Swaps in a nanobody modelled against UreD

The starting design was a nanobody of 121 residues, and it had no settled way of sitting on its target, the urease accessory protein UreD from Actinomycetes. Every structure here was computed, and every outcome came from comparing predicted interfaces, with nothing measured.

The target sequence: MELRDAYPMGAGIRSWRRTLRLDRGDPAAVVVTDAWELADPGRVDLRLLAAAPVEVVAPGLLHAGGLAIRYDPALLTPAVEAVPLDDDELARVWGPALYRVTLSGQALVASHTLTAGRLLSR

The starting nanobody: QVQLQESGGGLVQAGGSLRLSCAASGTTLSNNANGWYRQAPGKEREFVAAINAKGETIYADSVKGRFTISRDNAKNTVYLQMNSLKPEDTAVYYCAVAIKRRGSNTYKDYWGQGTQVTVSS

Folding the sequences together gives this model.
């Protein structure tokens, strides 16, 4: 399996562990936990790609199509941008753009949990 | 420059009601995502309710059916009506807004100082 880094700024990573889990509750959710320690103060970026436009609904809560994404707003702050797809084959599958969410923070040592699940009706 | 001021907290018996207010200056709440959060002693701050610019609302499961978020755009104020209060609702309640920086894809969060809600048995 290919290992991909969450986008740490400042180069000095002492440790980084990512765990993915499918929570089979109601509603079901994908749970991503990142635990990191940096050797020096720096910026940490966690990045996600969504197939639908992303709305910041409140601090700590995003909507992407029918998906609700929860993150810890005390640790991270979002940025949202459209990423155009130039490849015709990718655009046929995903549409004209993907939407990148960058969750940025400054914590030297932290454990952060992101939860993504379907929006509950009502 | 952006300021949020909560009011309406206090001591109430279980089963009672309180209405929290969050008045904003330096921003227009109806253009932004607004929310209520709470933090009990020794616990992490948790989401309670949110209202987006379109007026759509979302609630934490623990408060659904008991709490109602609303916004008065003319007064630039967001409210949290809390009914059927339980001792577990005891916390400092914070109002927050996420504002997109002009000319940027980044957001900045602004928080009030909080108002204490204490629910006694």
């Amino acid at each position: 399996m290919e290992l991909r880094d969450a986008y740490p700024m400042g180069a000095g990573i002492r440790s980084w562990r990512r765990t993915l889990r499918l929570d089979r509750g109601d509603p079901a959710a994908v749970v991503v936990t990142d635990a990191w320690e940096l050797a020096d103060p720096g910026r940490v970026d966690l990045r996600l790609l969504a197939a639908a436009p992303v709305e910041v609904v409140a601090p700590g809560l995003l909507h992407a199509g029918g998906l609700a994404i929860r993150y810890d707003p005390a640790l991270l702050t979002p940025a949202v941008e459209a990423v155009p797809l130039d490849d015709d084959e990718l655009a046929r599958v995903w549409g004209p753009a993907l939407y990148r969410v960058t969750l940025s923070g400054q914590a030297l040592v932290a454990s952060h949990t992101l939860t993504a699940g379907r929006l509950l009706s009502r | 420059q952006v300021q949020l001021q909560e009011s309406g907290g206090g001591l109430v018996q279980a089963g009672g009601s309180l209405r929290l207010s969050c008045a904003a200056s330096g921003t227009t709440l109806s253009n932004n995502a607004n929310g209520w959060y709470r933090q009990a002693p020794g616990k992490e701050r948790e989401f309670v309710a949110a209202i987006n610019a379109k007026g759509e609302t979302i609630y934490a499961d623990s408060v659904k059916g008991r709490f109602t978020i609303s916004r008065d755009n003319a007064k630039n104020t967001v409210y949290l009506q809390m009914n059927s209060l339980k001792p577990e609702d005891t916390a400092v309640y914070y109002c927050a807004v996420a504002i997109k920086r002009r000319g940027s894809n980044t957001y900045k969060d602004y928080w009030g100082q909080g108002t204490q809600v204490t629910v006694s048995s």

Residues are numbered sequentially along each chain, not by an antibody scheme. A script chose the swaps, all of them in the nanobody. Each mutant was made from, and compared with, the best design so far, which I'll call the baseline.

1. A33M+I58V: predicted binding deteriorated versus the baseline. A small alanine in CDR1 became a long, flexible methionine, and an isoleucine in CDR2 lost a carbon. Neither version of the nanobody could be placed reliably on the target, so there were no contacts to explain the loss. The starting design stayed as the baseline.

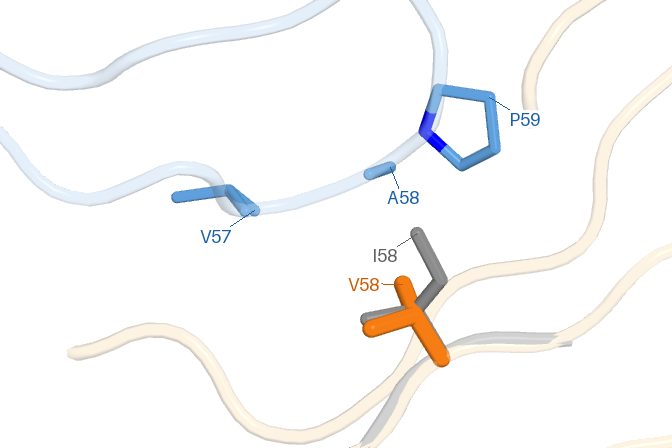
I58V in an overlay near target V57, A58 and P59, with the old side chain gray, the new one orange and the target's residues blue. Each close-up shows one of several predicted models, with close polar atoms joined by dashes; some don't hold up in repeat predictions, and the text doesn't count them.

2. It seemed from the prediction that N105I+Y107L, when placed in the baseline, was unfavorable to binding. Both swaps put purely hydrocarbon side chains into CDR3, in place of an amide and a phenol. The pose remained uncertain, so making the loop greasier in this way was evidently not enough to anchor it.

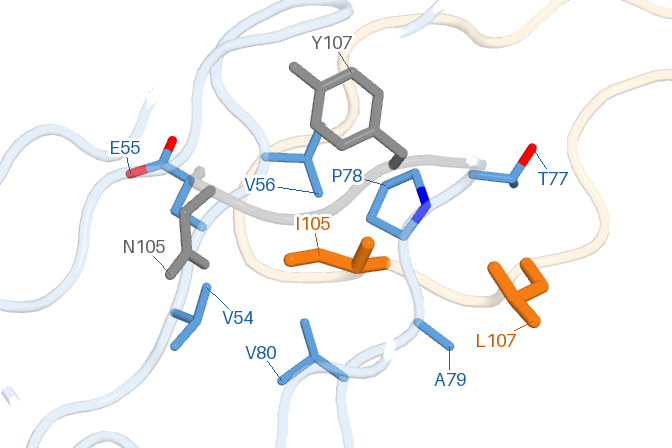
N105I+Y107L in an overlay near target V56, T77, P78, A79 and V80.

3. From what the model said, I58L+Y107V likely diminished binding. The first swap only moved a branch point, while the second traded a broad aromatic ring for a short, branched side chain. With no trustworthy placement before or after, I can't tell you which mattered.

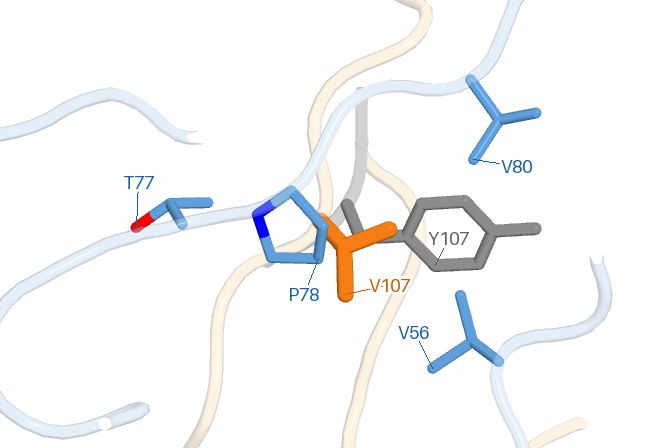
Y107V near target V56, T77, P78 and V80.

4. The computed effect of A33L+V97T on binding was negative. Leucine added bulk in CDR1, and threonine kept roughly the shape of valine at the base of CDR3 while adding a hydroxyl. The nanobody still found no definite seat. As with methionine, enlarging position 33 came with a loss, though a companion swap again blurred the cause.

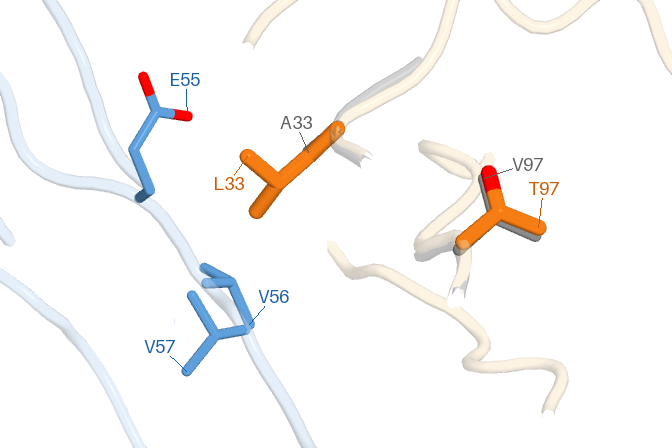
A33L+V97T in an overlay near target E55, V56 and V57.

5. For N105S+Y107D, the predicted consequence for complex formation was a loss. Both CDR3 side chains became shorter, and position 107 took on a negative charge. The pose was unresolved here too, so contacts offered no explanation, and the starting design remained the baseline.

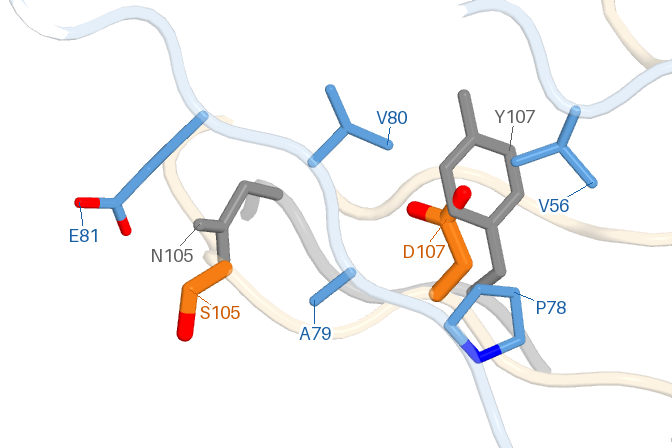
N105S+Y107D near target V56, P78, A79, V80 and E81.

6. A33G: predicted binding improved greatly over the baseline. Removing a single methyl group gave the nanobody a well-defined pose, in which G33 just grazed target V57 and A58. Next door, binder N34 made a backbone-to-backbone hydrogen bond with target V57, while binder N105 and Y107 paired in the same way with target V80 and P78, respectively. Since glycine offered so little contact itself, my inference is that it let the backbones approach, either by clearing space or by allowing a conformation that alanine resists. This mutant became the baseline.

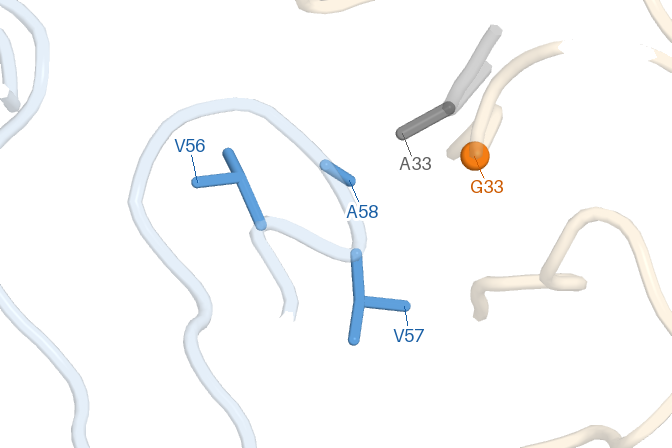
A33G near target V56, V57 and A58.

7. In the model, G33L+A53L+T106A+Y107S seemed strongly unfavorable to binding. In the baseline, binder T106 had rested on target A79, binder Y107 had lain against target V56 and P78, and binder A53 had brushed target E55. The mutant added bulk where side chains had been tiny and removed it where they had been packing, and the defined pose disappeared. Either kind of change could have been responsible.

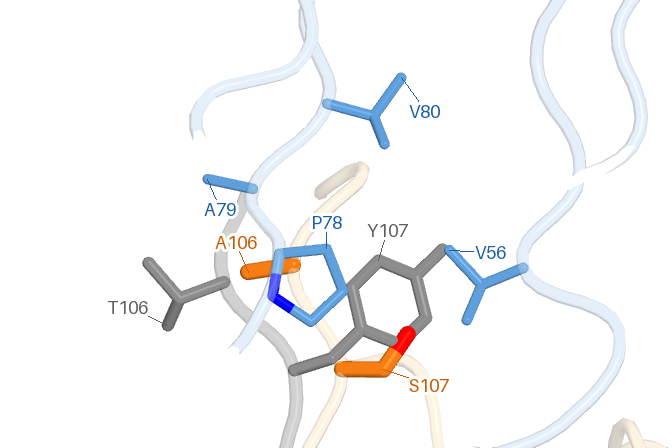
T106A+Y107S in an overlay near target V56, P78, A79 and V80.

8. By the model's account, G35R likely diminished binding by a wide margin. Binder G35 had been in slight contact with target A58, and with arginine there the nanobody no longer had a reliable placement. This swap came alone, so the loss belonged to it. A long, charged side chain probably could not be accommodated so near a small, nonpolar patch of the target.

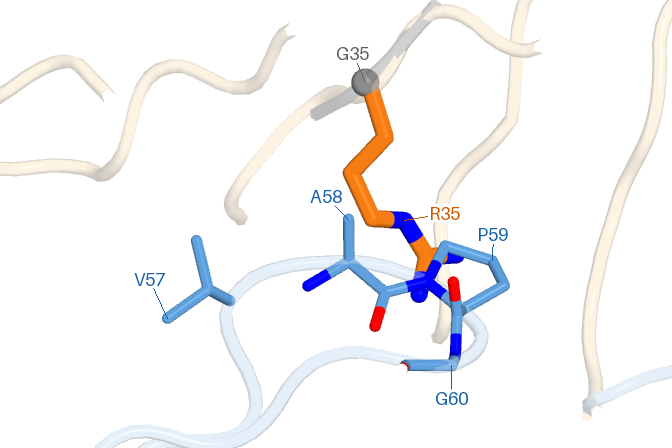
G35R in an overlay near target V57, A58, P59 and G60.

9. The predicted effect of A50D on binding was strongly negative. Binder A50 had lightly touched target V57, A58 and L61, and the aspartate now pressed against that leucine. The pose survived, and new contacts even appeared: a backbone hydrogen bond from binder A53 to target E55, and packing of binder A98 against target A58. The likely trouble was the cost of stripping water from a carboxylate to set it against hydrocarbon. Notice that extra contacts did not make a better design.

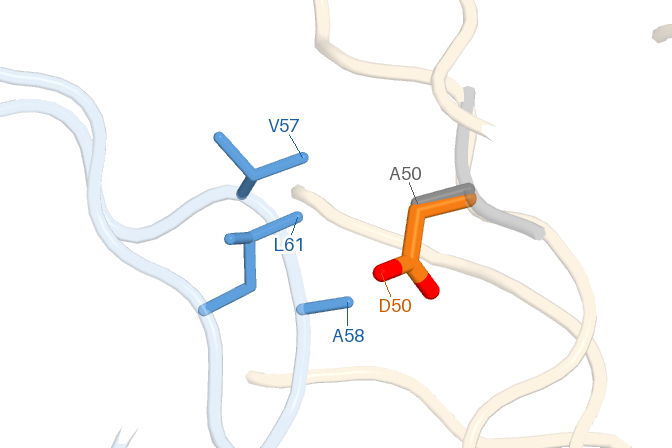
A50D near target V57, A58 and L61.

10. With G33S+N34S+N52L+D109E, the computed consequence for the complex was a large loss, and the pose became uncertain. Serine put a side chain back at position 33, beside the backbone bond from binder N34 to target V57. Leucine lacked the polar group with which binder N52 could hydrogen bond to target E55, and glutamate lengthened binder D109, which had leaned on target P59. No swap could be singled out.

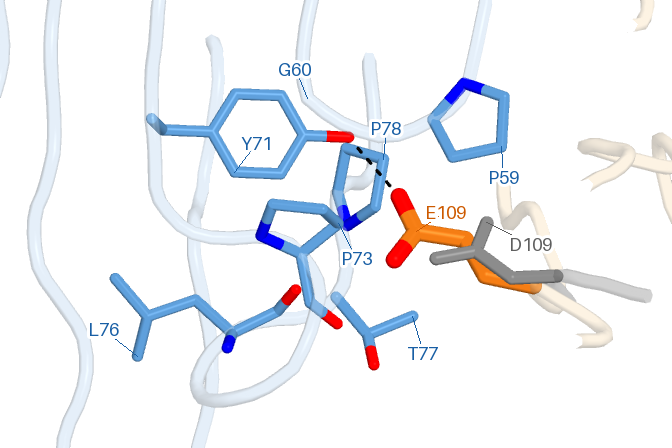
D109E near target P59, G60, Y71, P73 and P78.

11. G33S+A50S+I58V+Y107F: modelled binding deteriorated sharply versus the baseline. Each swap looked mild, yet together they left no dependable pose. Binder I58 had sat against target H63, and phenylalanine kept the ring that binder Y107 had offered to target V56 and P78. Losing G33 was a natural suspect, but so was adding a hydroxyl at position 50, near target L61.

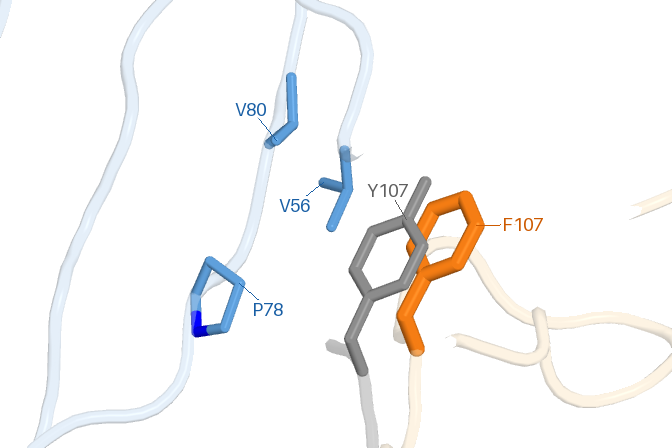
Y107F in an overlay near target V56, P78 and V80.

12. It appeared that A96N+N105M+T106F+Y107E was highly unfavorable to predicted binding. Binder A96 had nestled against target P59, and binder residues 105 to 107 had run alongside the target strand from P78 to E81. The mutant had no clear pose even though it retained G33, so that glycine was not sufficient. Bringing an amide and a charge to nonpolar contacts, and more bulk to the paired strand, plausibly disrupted the fit of CDR3.

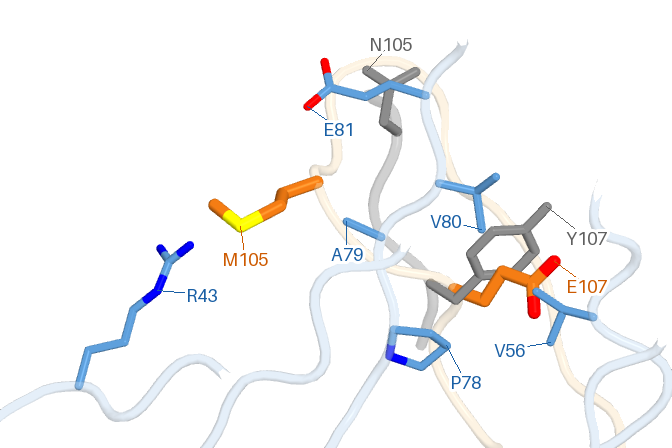
N105M+Y107E in an overlay near target R43, V56, P78, V80 and E81.

13. According to the model, K108R likely had no real effect on binding. Neither lysine nor arginine kept up a contact with the target, and the positive charge was conserved. Elsewhere, binder Y37 lost its packing against target P59, with no evident net cost. The baseline was unchanged.

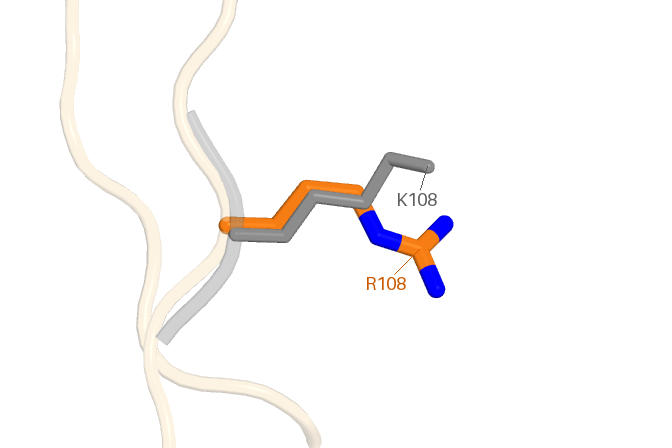
K108R, with no target residue close enough to be drawn.

14. The expected effect of A53G on binding was about neutral. The alanine had only skimmed target E55, and glycine made no lasting contact. Chemically this was the same swap as A33G, which suggests that glycine's value depended on its location. It was not carried forward.

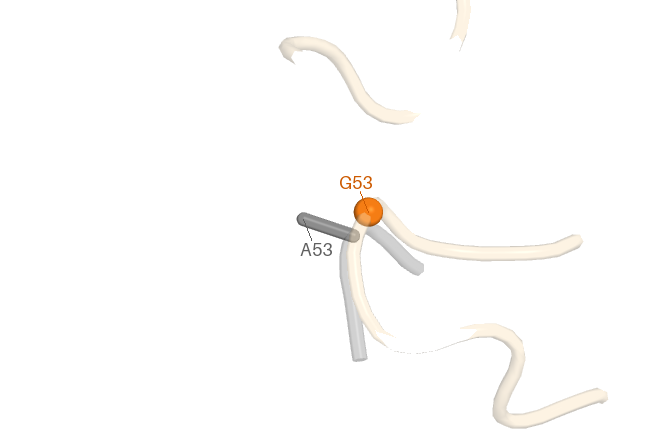
A53G, with no target residue close enough to be drawn.

15. For Y59K, the prediction for complex formation was essentially no difference. Binder Y59 had made glancing contact with target R70, and lysine held no steady contact at all. You might have expected repulsion between the positive charges, but this position was probably too peripheral for that to matter. The baseline still carried A33G alone.

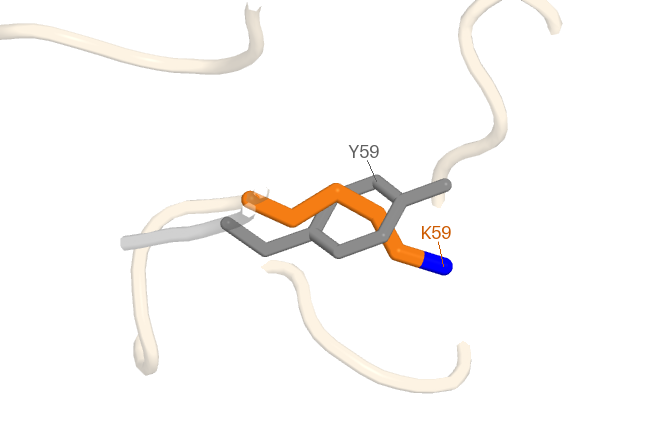
Y59K, with no target residue close enough to be drawn.

16. G33S+I51V+Y107W+D109A: computed binding fell far below the baseline, and the nanobody lost its defined placement. Binder I51 had only brushed target V57. Tryptophan enlarged the ring facing target V56 and P78, while alanine cut back the side chain that had met target P59. Every mutant that replaced G33 had now fared badly, even with serine, although always in the company of other swaps.

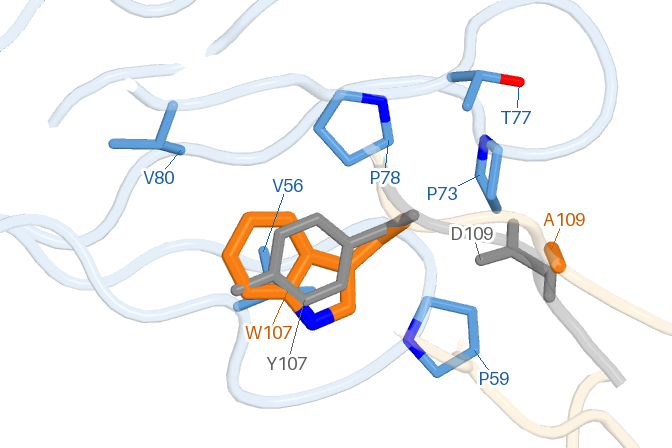
Y107W+D109A near target V56, P59, P73 and P78.

17. It seemed that I58F+T106R, placed in the baseline, was favorable to predicted binding. Where binder I58 had met target H63, the phenylalanine spread across target V57, L61 and L119, a nonpolar patch suited to a broad ring. Binder R106 kept the contact with target A79 and reached out to hydrogen bond with target S104 and the backbone of target T77. There were possible costs, since like charges came close: binder R106 to target R43, and binder E56 to target E55. Either swap could have supplied the gain, and both entered the baseline.

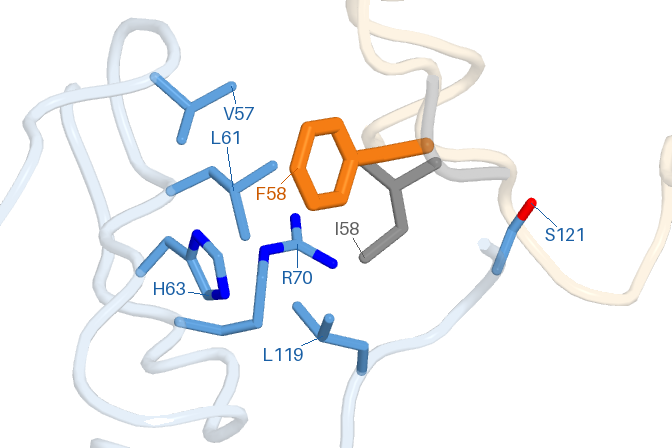
I58F near target V57, L61, H63 and L119.

18. From what the model said, L29F+N52S+E56R+T57L likely enhanced binding. Binder E56 had sat near the equally negative target E55, whereas arginine lay against target H63 and L119. Binder position 52 gave up its hydrogen bond to target E55 and, as serine, tucked against target V57. Position 57 shifted its faint contact from target R122 to target L119, L120 and S121, and position 29 had no steady contact either way. Meanwhile binder F58 gained target A68, and binder W111 let go of target P73. Relief of charge repulsion was a plausible contributor, though no mutant isolated it. All four swaps were kept.

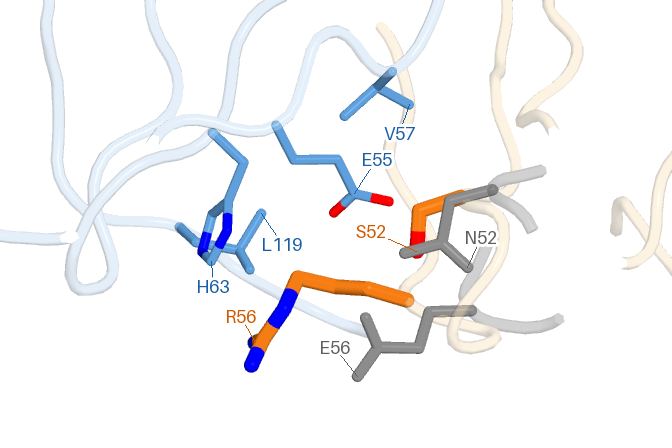
N52S+E56R near target E55, V57, H63 and L119.

That mutant was the best design overall, carrying L29F+A33G+N52S+E56R+T57L+I58F+T106R. Its interface was modelled with confidence, and its predicted binding was far better than that of the starting design.

The final sequence: QVQLQESGGGLVQAGGSLRLSCAASGTTFSNNGNGWYRQAPGKEREFVAAISAKGRLFYADSVKGRFTISRDNAKNTVYLQMNSLKPEDTAVYYCAVAIKRRGSNRYKDYWGQGTQVTVSS

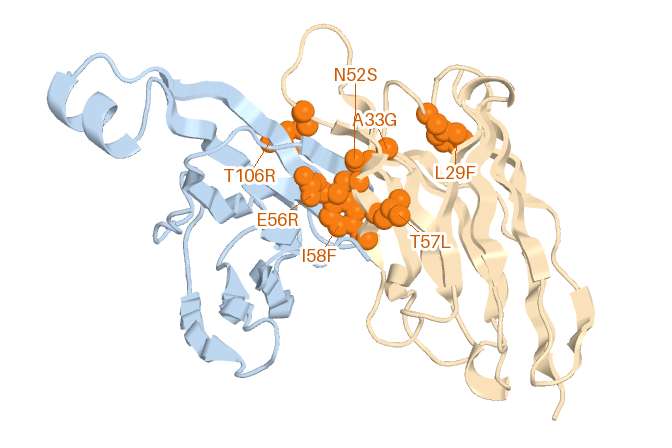
The whole final complex, with the target pale blue, the binder pale orange and the side chains that differ from the start as orange spheres.

So what did this target want from a binder? The predictions favored, first, room around target V57, A58 and L61. Glycine at binder position 33 was the only gain traced to a single swap, and the small G35 and A50 were worth preserving. Next to that patch, target P59 was cradled by binder A96, A98 and D109 and by the framework rings Y37 and W111, with Y37 also hydrogen bonding to the proline's backbone.

They also favored broad side chains over the neighboring surface. Binder F58 covered target V57, L61, H63, A68 and L119, supported by binder F47 on target L61 and R70. Binder R56 lay on target H63 and L119, and the small binder S52 fitted against target V57. In CDR3, the favored arrangement paired the backbones of binder N105 and Y107 with target V80 and P78, laid the tyrosine against target V56 and P78, and used a long hydrogen bond donor, R106, to reach target T77 and S104. The new residues at 52, 56, 58 and 106 arrived in combinations, so their individual worth remained uncertain.

The predictions argued against arginine at binder position 35 and aspartate at 50 and, less directly, against any side chain at 33, an acid at 56 or replacing Y107. The lone swaps tried at binder positions 53, 59 and 108, which scarcely met the target if at all, made little predicted difference.